# Design review: a nanobody against a HigA family antidote protein

The target was an addiction module antidote protein of the HigA family, possibly a single domain of it: MKTEKIPPLHPGTILYDEFLHPLKISQNQIARDLGVSPRRINEIIHGKRSVTADTALRLSLYFGNSAQFWMGLQMDFDLDTAEDNSLEKLKAEVNPSKADTPQAMSQNGETAAAC

The starting binder was a nanobody (VHH): QVQLVESGGALVQPGGSLRLSCAASGFTDNNYFLRWYRQAPGKEREWVAGILIARDITSYEDSVEGRFTISRDDARNTVYLQMNSLKPEDTAVYYCAALIFSDFGSIYTYWGQGTQVTVSS

Co-folded model of the target and the binder:
Amino acid sequence: MKTEKIPPLHPGTILYDEFLHPLKISQNQIARDLGVSPRRINEIIHGKRSVTADTALRLSLYFGNSAQFWMGLQMDFDLDTAEDNSLEKLKAEVNPSKADTPQAMSQNGETAAAC
Amino acid sequence: QVQLVESGGALVQPGGSLRLSCAASGFTDNNYFLRWYRQAPGKEREWVAGILIARDITSYEDSVEGRFTISRDDARNTVYLQMNSLKPEDTAVYYCAALIFSDFGSIYTYWGQGTQVTVSS
Repeated sequence: MKTEKIPPLHPGTILYDEFLHPLKISQNQIARDLGVSPRRINEIIHGKRSVTADTALRLSLYFGNSAQFWMGLQMDFDLDTAEDNSLEKLKAEVNPSKADTPQAMSQNGETAAAC
Repeated sequence: QVQLVESGGALVQPGGSLRLSCAASGFTDNNYFLRWYRQAPGKEREWVAGILIARDITSYEDSVEGRFTISRDDARNTVYLQMNSLKPEDTAVYYCAALIFSDFGSIYTYWGQGTQVTVSS
């Protein structure tokens, strides 16, 4: 059985599945308590809106975890999404840099001295 | 090296009370959920109750709300589940679990070994 590709995990999925649903906190309740519109919360939960630094700080103040946790979820989502959409194209376009050129055995003492 | 150790499971009569303990060690901060689950013979493990440690927010599955209460003793790094008005359907192995929220968006889950609660005459 071949492995199915897993879609990138949006921070809103974690917000709902691990925080709001288990704690029985409604979207309207958290919107009031964060001082944001219910639409912002709804769009984040449905994957239509990114978690910004402002939102990450509000969530951190509310739940007590780090803002870096929320921003890390967004970073991973953005990178996973970009990889899914563009990685093969980027591999074709980008020339990797090299650290150095390997020195072959043709680097004899007399050749180095002639320089 | 987070470790969770449950204790306090026993045989009790219907209507009785029991307090479970989850001794927690190896945590570096309060950024985690501590959750109680239970599994009866032949059934799926089910969520019972939970606490978001950093904000002391508790919630309970409907069938136990009003009968079970989470409390904590931070000096002993222990979370308790006080179970009152116990019924035969509460018979199960009870597990505590921790969900730790790390920087960079990682979530780690740790489980205890479980403690048996039996409610029968």

Residues are numbered sequentially along each chain, not by an antibody scheme. The site comprised the target's helical residues I14, E18, F19, P22 and L23, the loop residue K24, and a helix-loop-helix stretch from S60 to D76. At the start, the binder's CDR1 met target E18, F19, L23 and N65, while CDR2 lay against target P22, L23 and L61 to G64. CDR3 covered the area around target F69, and the framework made polar contacts with target K24.

All structures and binding outcomes here were computed, and none was checked by experiment. Each mutant was built on the running best and compared with it.

## F33→Q

Our model suggested that F33→Q enhanced recognition of the target. In CDR1, the phenylalanine had rested against target E18, F19 and L23, whereas glutamine hydrogen-bonded to the backbone of E18. Binder F101 also gained contact with target E18, and binder G105 formed a backbone hydrogen bond with target F69. A polar group able to reach the backbone probably suited this spot better than a ring. The mutation was carried forward.

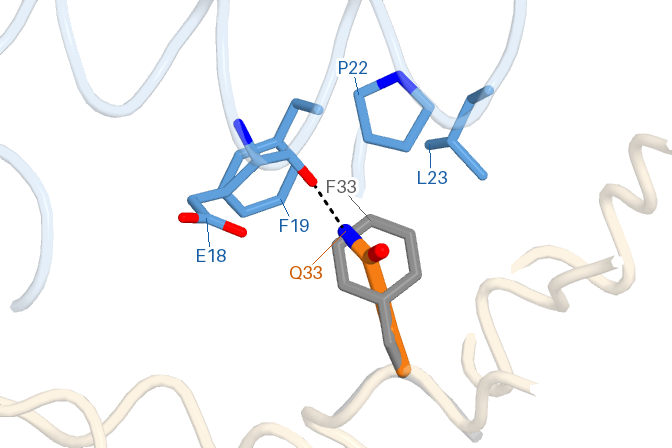
F33→Q beside target E18, F19, P22 and L23, with the old side chain in gray, the new one in orange and target residues in blue. Dashes in these pictures mark polar contacts in a single prediction; some don't hold up in repeat predictions, and the text doesn't count them.

## N31→H + S102→D

N31→H + S102→D against the running best: the predicted advantage went to the mutant. In CDR1, histidine kept the asparagine's contact with target N65 and added a hydrogen bond to the backbone of target G64. In CDR3, the serine had grazed target F69, and aspartate only brushed S66 and F69.

Binder F104 and G105 lost their backbone bonds to the target, and binder D103 stopped leaning on target Q68. The histidine's new bond may have outweighed these losses, but neither mutation was tested alone. Both were kept.

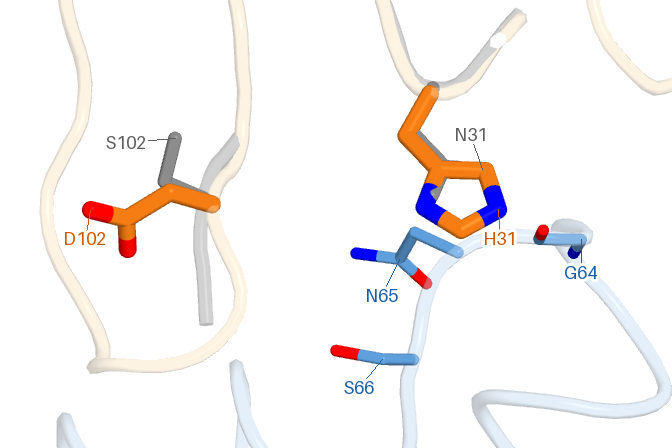
N31→H + S102→D with target G64, N65 and S66.

## R55→S + S59→A + L99→F + S106→N

The computed outcome of R55→S + S59→A + L99→F + S106→N was a less stable complex. In CDR2, the arginine had hydrogen-bonded to the backbone of target L61 and Y62 and lain against F63, while serine scarcely reached Y62 and F63. Alanine at binder position 59 touched target L23 and K24 but gave up the bond to the P22 backbone.

The CDR3 positions, 99 and 106, stayed marginal, so the lost CDR2 hydrogen bonds were the likelier cause. The running best was unchanged.

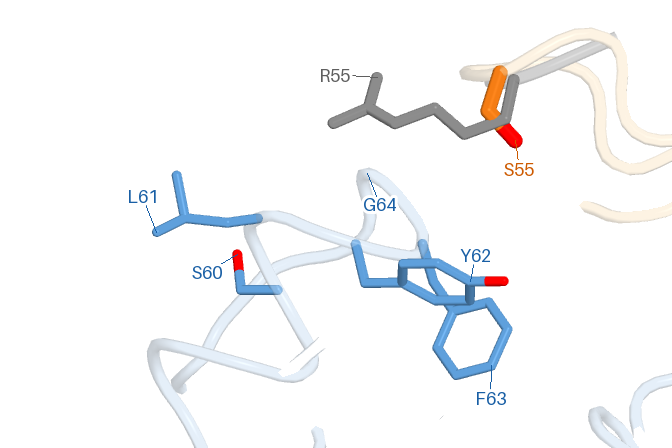
R55→S beside target S60 to G64.

## Q33→F + S59→M

For Q33→F + S59→M, the predicted verdict was a large loss. Phenylalanine again sat against target E18, F19 and L23, and methionine spread over target P22, L23 and K24. Each displaced a hydrogen bond to the target backbone. Binder R35 also lost contact with target P22, as did binder L52 with target L23. Nonpolar bulk seemed a poor substitute for those bonds, and the pair was dropped.

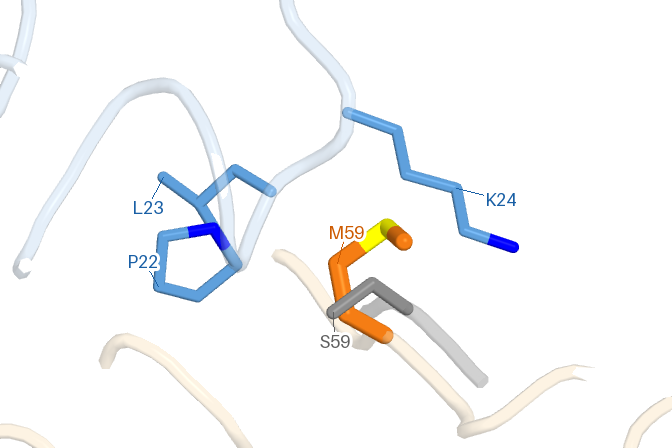
S59→M with target P22, L23 and K24.

## I57→L + F104→W

Modelling indicated that I57→L + F104→W hindered recognition of the target. In CDR2, leucine settled against target L23, which isoleucine had only grazed. In CDR3, phenylalanine had skimmed target Q68, G72 and D76, and tryptophan skimmed just G72 and D76. Binder D103 regained contact with target Q68. These contacts did not explain the loss, and neither mutation was kept.

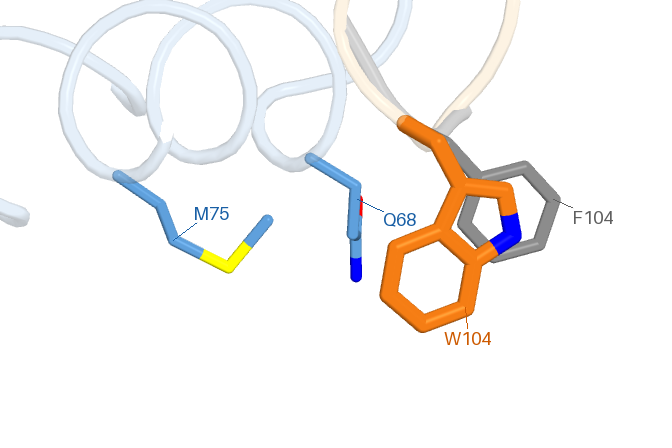
F104→W near target Q68 and M75.

## F104→W

With F104→W alone set against the running best, predicted binding favored the running best. The phenylalanine's light contacts gave way to a backbone-to-backbone hydrogen bond with target Q68. Binder H31 gained packing against target G64, and binder D103 against target Q68. The added contacts left the result unexplained, but they showed that a busier interface need not be rated higher. The mutant was set aside.

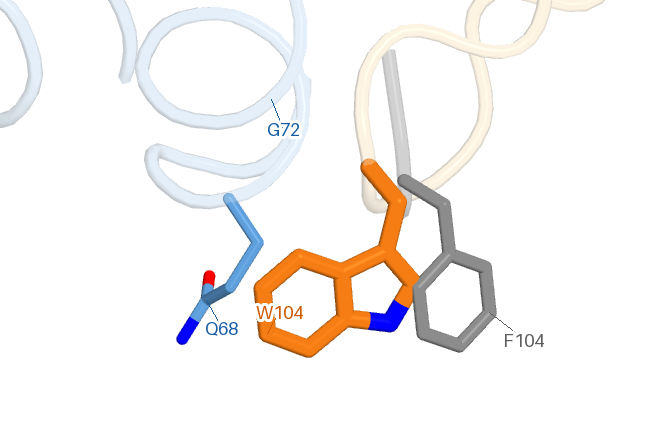
F104→W near target Q68 and G72.

## H31→N + D102→M + G105→T + S106→M

In the model, H31→N + D102→M + G105→T + S106→M greatly destabilized the complex. Returning to asparagine removed the hydrogen bond to target G64, and both methionines stayed at the fringe of target F69. Threonine in CDR3 pressed against target G72 and L73 and hydrogen-bonded to D76, all residues that glycine had only brushed.

A branched residue may have strained the loop at binder position 105, although the mutant also undid an earlier favorable pair. The causes could not be separated, and none of the mutations advanced.

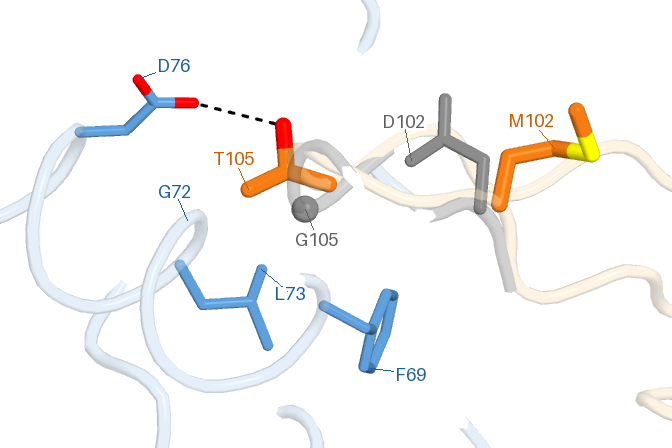
G105→T + D102→M with target F69, G72, L73 and D76.

## H31→N + Q33→A + I57→L + D102→G

The computed verdict on H31→N + Q33→A + I57→L + D102→G was a loss. CDR1 gave up its hydrogen bonds to the backbone of target G64 and E18, and the alanine made no lasting contact. Glycine, like the aspartate before it, hardly engaged the target.

Binder L57 gained packing against target L23, binder L52 against target F19, and CDR3 renewed its contacts with target Q68. These gains apparently did not make up for the missing CDR1 bonds. The running best stood.

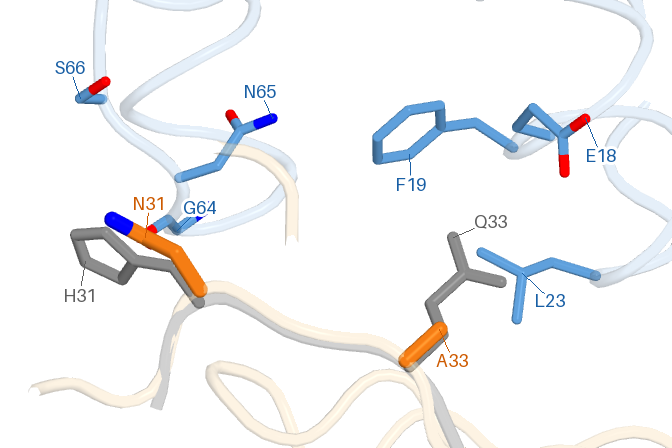
H31→N + Q33→A with target E18, F19, L23 and G64 to S66.

## G105→L + I107→P

Our model suggested that G105→L + I107→P weakened recognition. Leucine made only glancing contact with target F69 and L73, where glycine had skimmed the helix from Q68 to D76. Proline kept the isoleucine's contacts with target I14 and F69. Other CDR3 residues gained packing against target E18 and Q68, while binder R35 lost it against target P22.

Removing a glycine and adding a proline both restrict the backbone, so an altered CDR3 shape was a plausible cause. The pair was discarded.

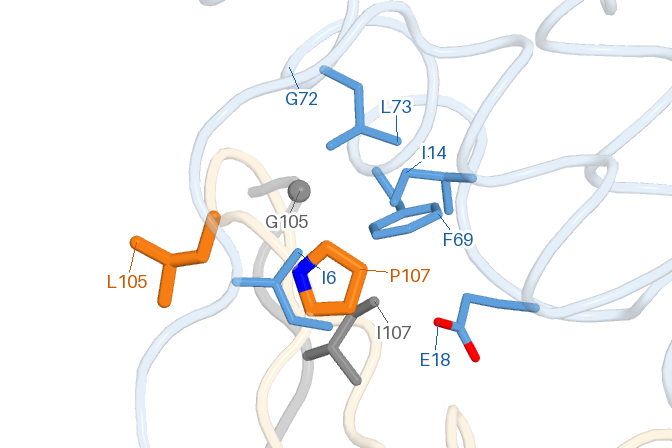
G105→L + I107→P among target I14, E18, F69, G72 and L73.

## R55→F + F101→V

R55→F + F101→V against the running best: a large predicted advantage went to the running best. The mutant could not be placed reliably on the target, so it offered no new contacts to read. The arginine had bonded to the backbone of target L61 and Y62, which a phenylalanine side chain cannot do. Binder F101 had spanned target E18, F19 and F69, probably too wide a reach for valine. Either mutation or both may have removed an anchor, and neither was retained.

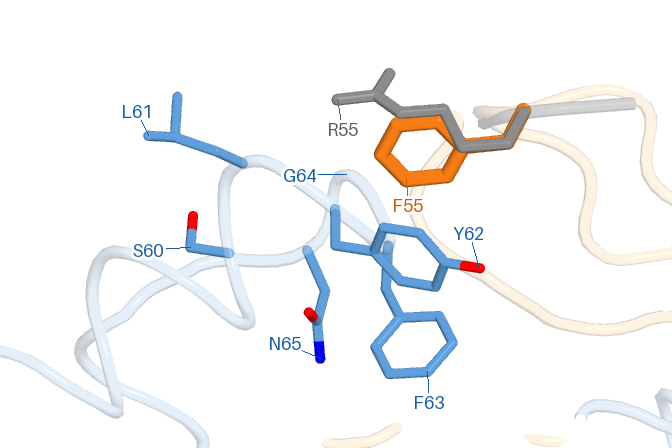
R55→F beside target S60 to N65, with the mutant laid onto the earlier design's pose.

## F101→L

The predicted outcome of F101→L was a destabilized complex. Leucine in this CDR3 position still met target F19 and F69, but traded contact with target E18 for N65. Since hydrophobic character was preserved, the result suggested that the ring's size and flat face mattered next to the target's aromatic residues. Phenylalanine stayed.

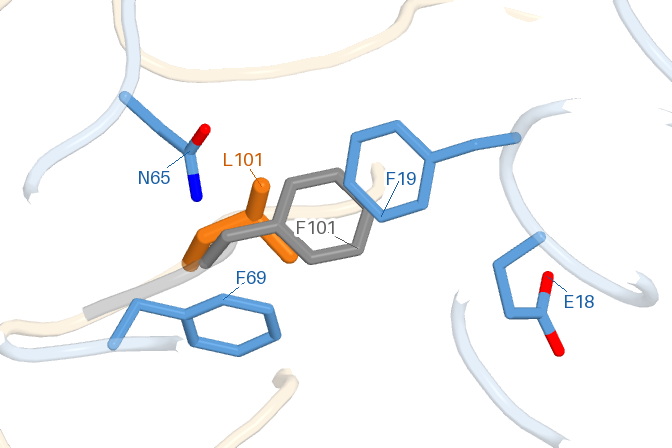
F101→L with target E18, F19, N65 and F69.

## D103→E

D103→E was assessed as a loss in predicted binding. The CDR3 aspartate had hydrogen-bonded to target S66, while glutamate merely brushed target S66, Q68 and F69. The charge was the same, so the extra methylene probably carried the carboxylate out of bonding position. Aspartate was retained.

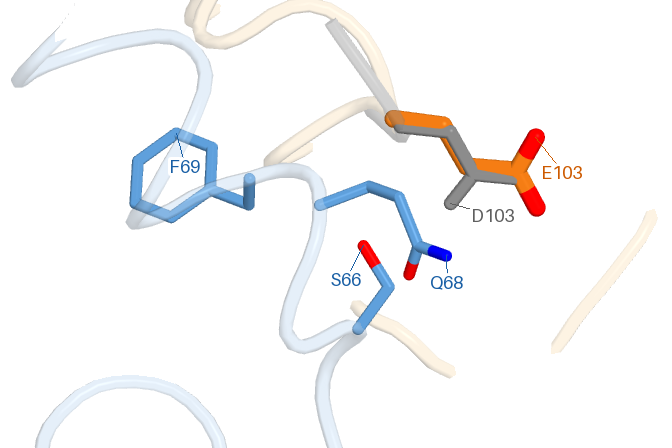
D103→E with target S66, Q68 and F69.

## L99→A + I100→Y + F104→W + T109→N

According to the model, L99→A + I100→Y + F104→W + T109→N improved recognition of the target. None of these CDR3 residues made firm contact. Alanine lost the leucine's faint touch on target E18, binder positions 100 and 109 still had no steady partner, and tryptophan skimmed target Q68, G72 and D76 as phenylalanine had. Elsewhere, binder I107 gained packing against target E18, binder R35 lost it against target P22, and binder E65 lost its salt bridge to target K24.

The contacts did not account for the gain, which may have come from the loop's conformation. F104→W had been unfavorable alone, so its companions either outweighed it or changed its effect. This mutant became the running best.

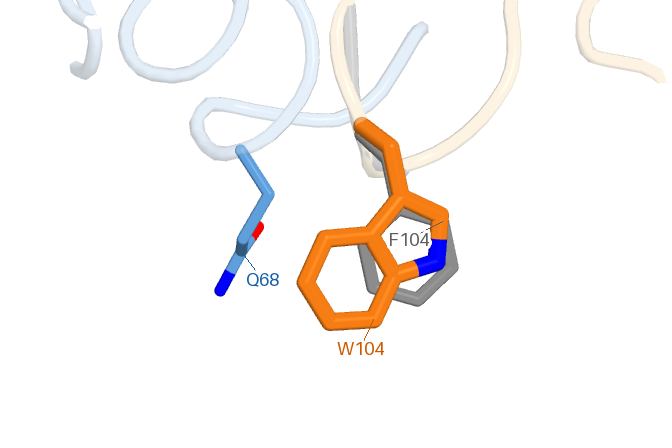
F104→W beside target Q68.

## L52→F + I107→Y

Comparing L52→F + I107→Y with the running best, predicted binding strongly favored the running best. In CDR2, phenylalanine met target L23 and F63 just as leucine had. In CDR3, tyrosine added a hydrogen bond to target E18 but abandoned the isoleucine's contacts with target I14 and F69. Binder H31 shifted its packing from target N65 to G64, which binder A54 no longer touched.

Uncovering the target's hydrophobic patch probably cost more than the new bond returned, though crowding in CDR2 could also have contributed. Both mutations were dropped.

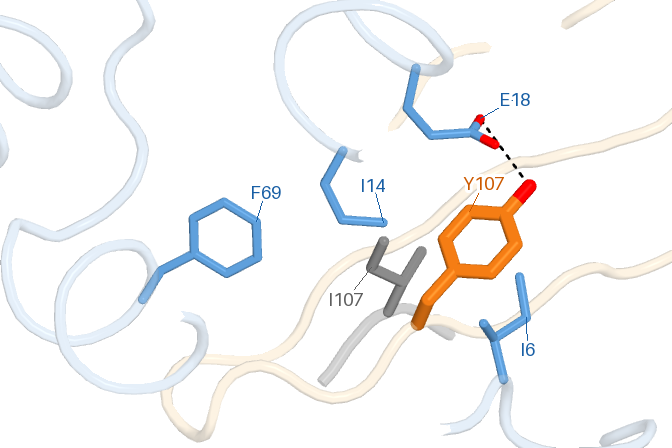
I107→Y with target I6, I14, E18 and F69.

## F101→L + D103→N

F101→L + D103→N was computed to make the complex less stable. Leucine again exchanged target E18 for N65 while keeping F19 and F69. Asparagine, about as long as aspartate, preserved the hydrogen bond to target S66. Having lost on its own earlier, the leucine was the likelier cause, and the value of the charge at binder position 103 remained open. The pair was not adopted.

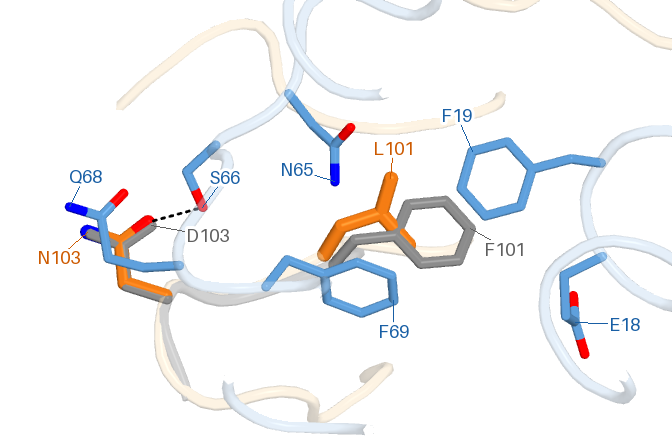
F101→L + D103→N with target E18, F19, N65, S66, Q68 and F69.

## G105→L

The predicted verdict on G105→L was a large loss. Glycine had lain lightly along target Q68, F69, G72 and L73, whereas leucine held no steady contact despite its size. Binder Q33 gained contact with target L23. The loop probably needed glycine's small size or backbone freedom to sit along this helix, consistent with the earlier losing mutants that carried threonine or leucine here. Glycine was kept.

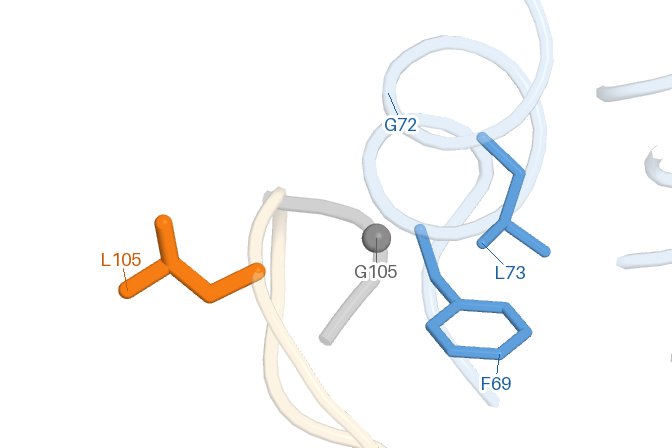
G105→L near target F69, G72 and L73.

## The resulting design and what the target favors

The best design carried N31→H + F33→Q + L99→A + I100→Y + S102→D + F104→W + T109→N. It was predicted to bind far better than the starting nanobody, and its interface was modelled with confidence.

Its sequence was: QVQLVESGGALVQPGGSLRLSCAASGFTDNHYQLRWYRQAPGKEREWVAGILIARDITSYEDSVEGRFTISRDDARNTVYLQMNSLKPEDTAVYYCAAAYFDDWGSIYNYWGQGTQVTVSS

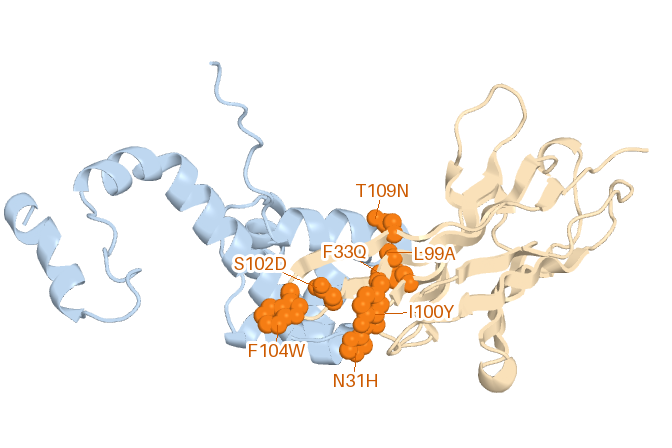
The whole final complex, with the target in pale blue, the binder in pale orange and side chains that differ from the start as orange spheres.

The predictions favored polar side chains that reach the target's exposed backbone: binder Q33 and R35 at target E18, binder R55 at target L61 and Y62, and binder S59 at target P22. Of these, only position 33 was tested alone. Binder H31, favored together with D102, ended up resting against target N65. Salt bridges from binder R35 to target E18 and from binder D62 to target K24 persisted, but were never probed by mutation.

On the hydrophobic surface, the predictions favored an aromatic ring at binder position 101 against target F19 and F69. With less direct support, they favored aliphatic side chains at binder position 107, against target I14 and F69, and at binder position 52, against target L23 and F63. CDR3 also fared best with a short hydrogen-bonding side chain at 103, facing target S66, and glycine at 105.

In the binder, the predictions argued against trading hydrogen bonds to the target backbone for nonpolar bulk, shrinking F101, lengthening D103 or putting a bulky side chain on G105.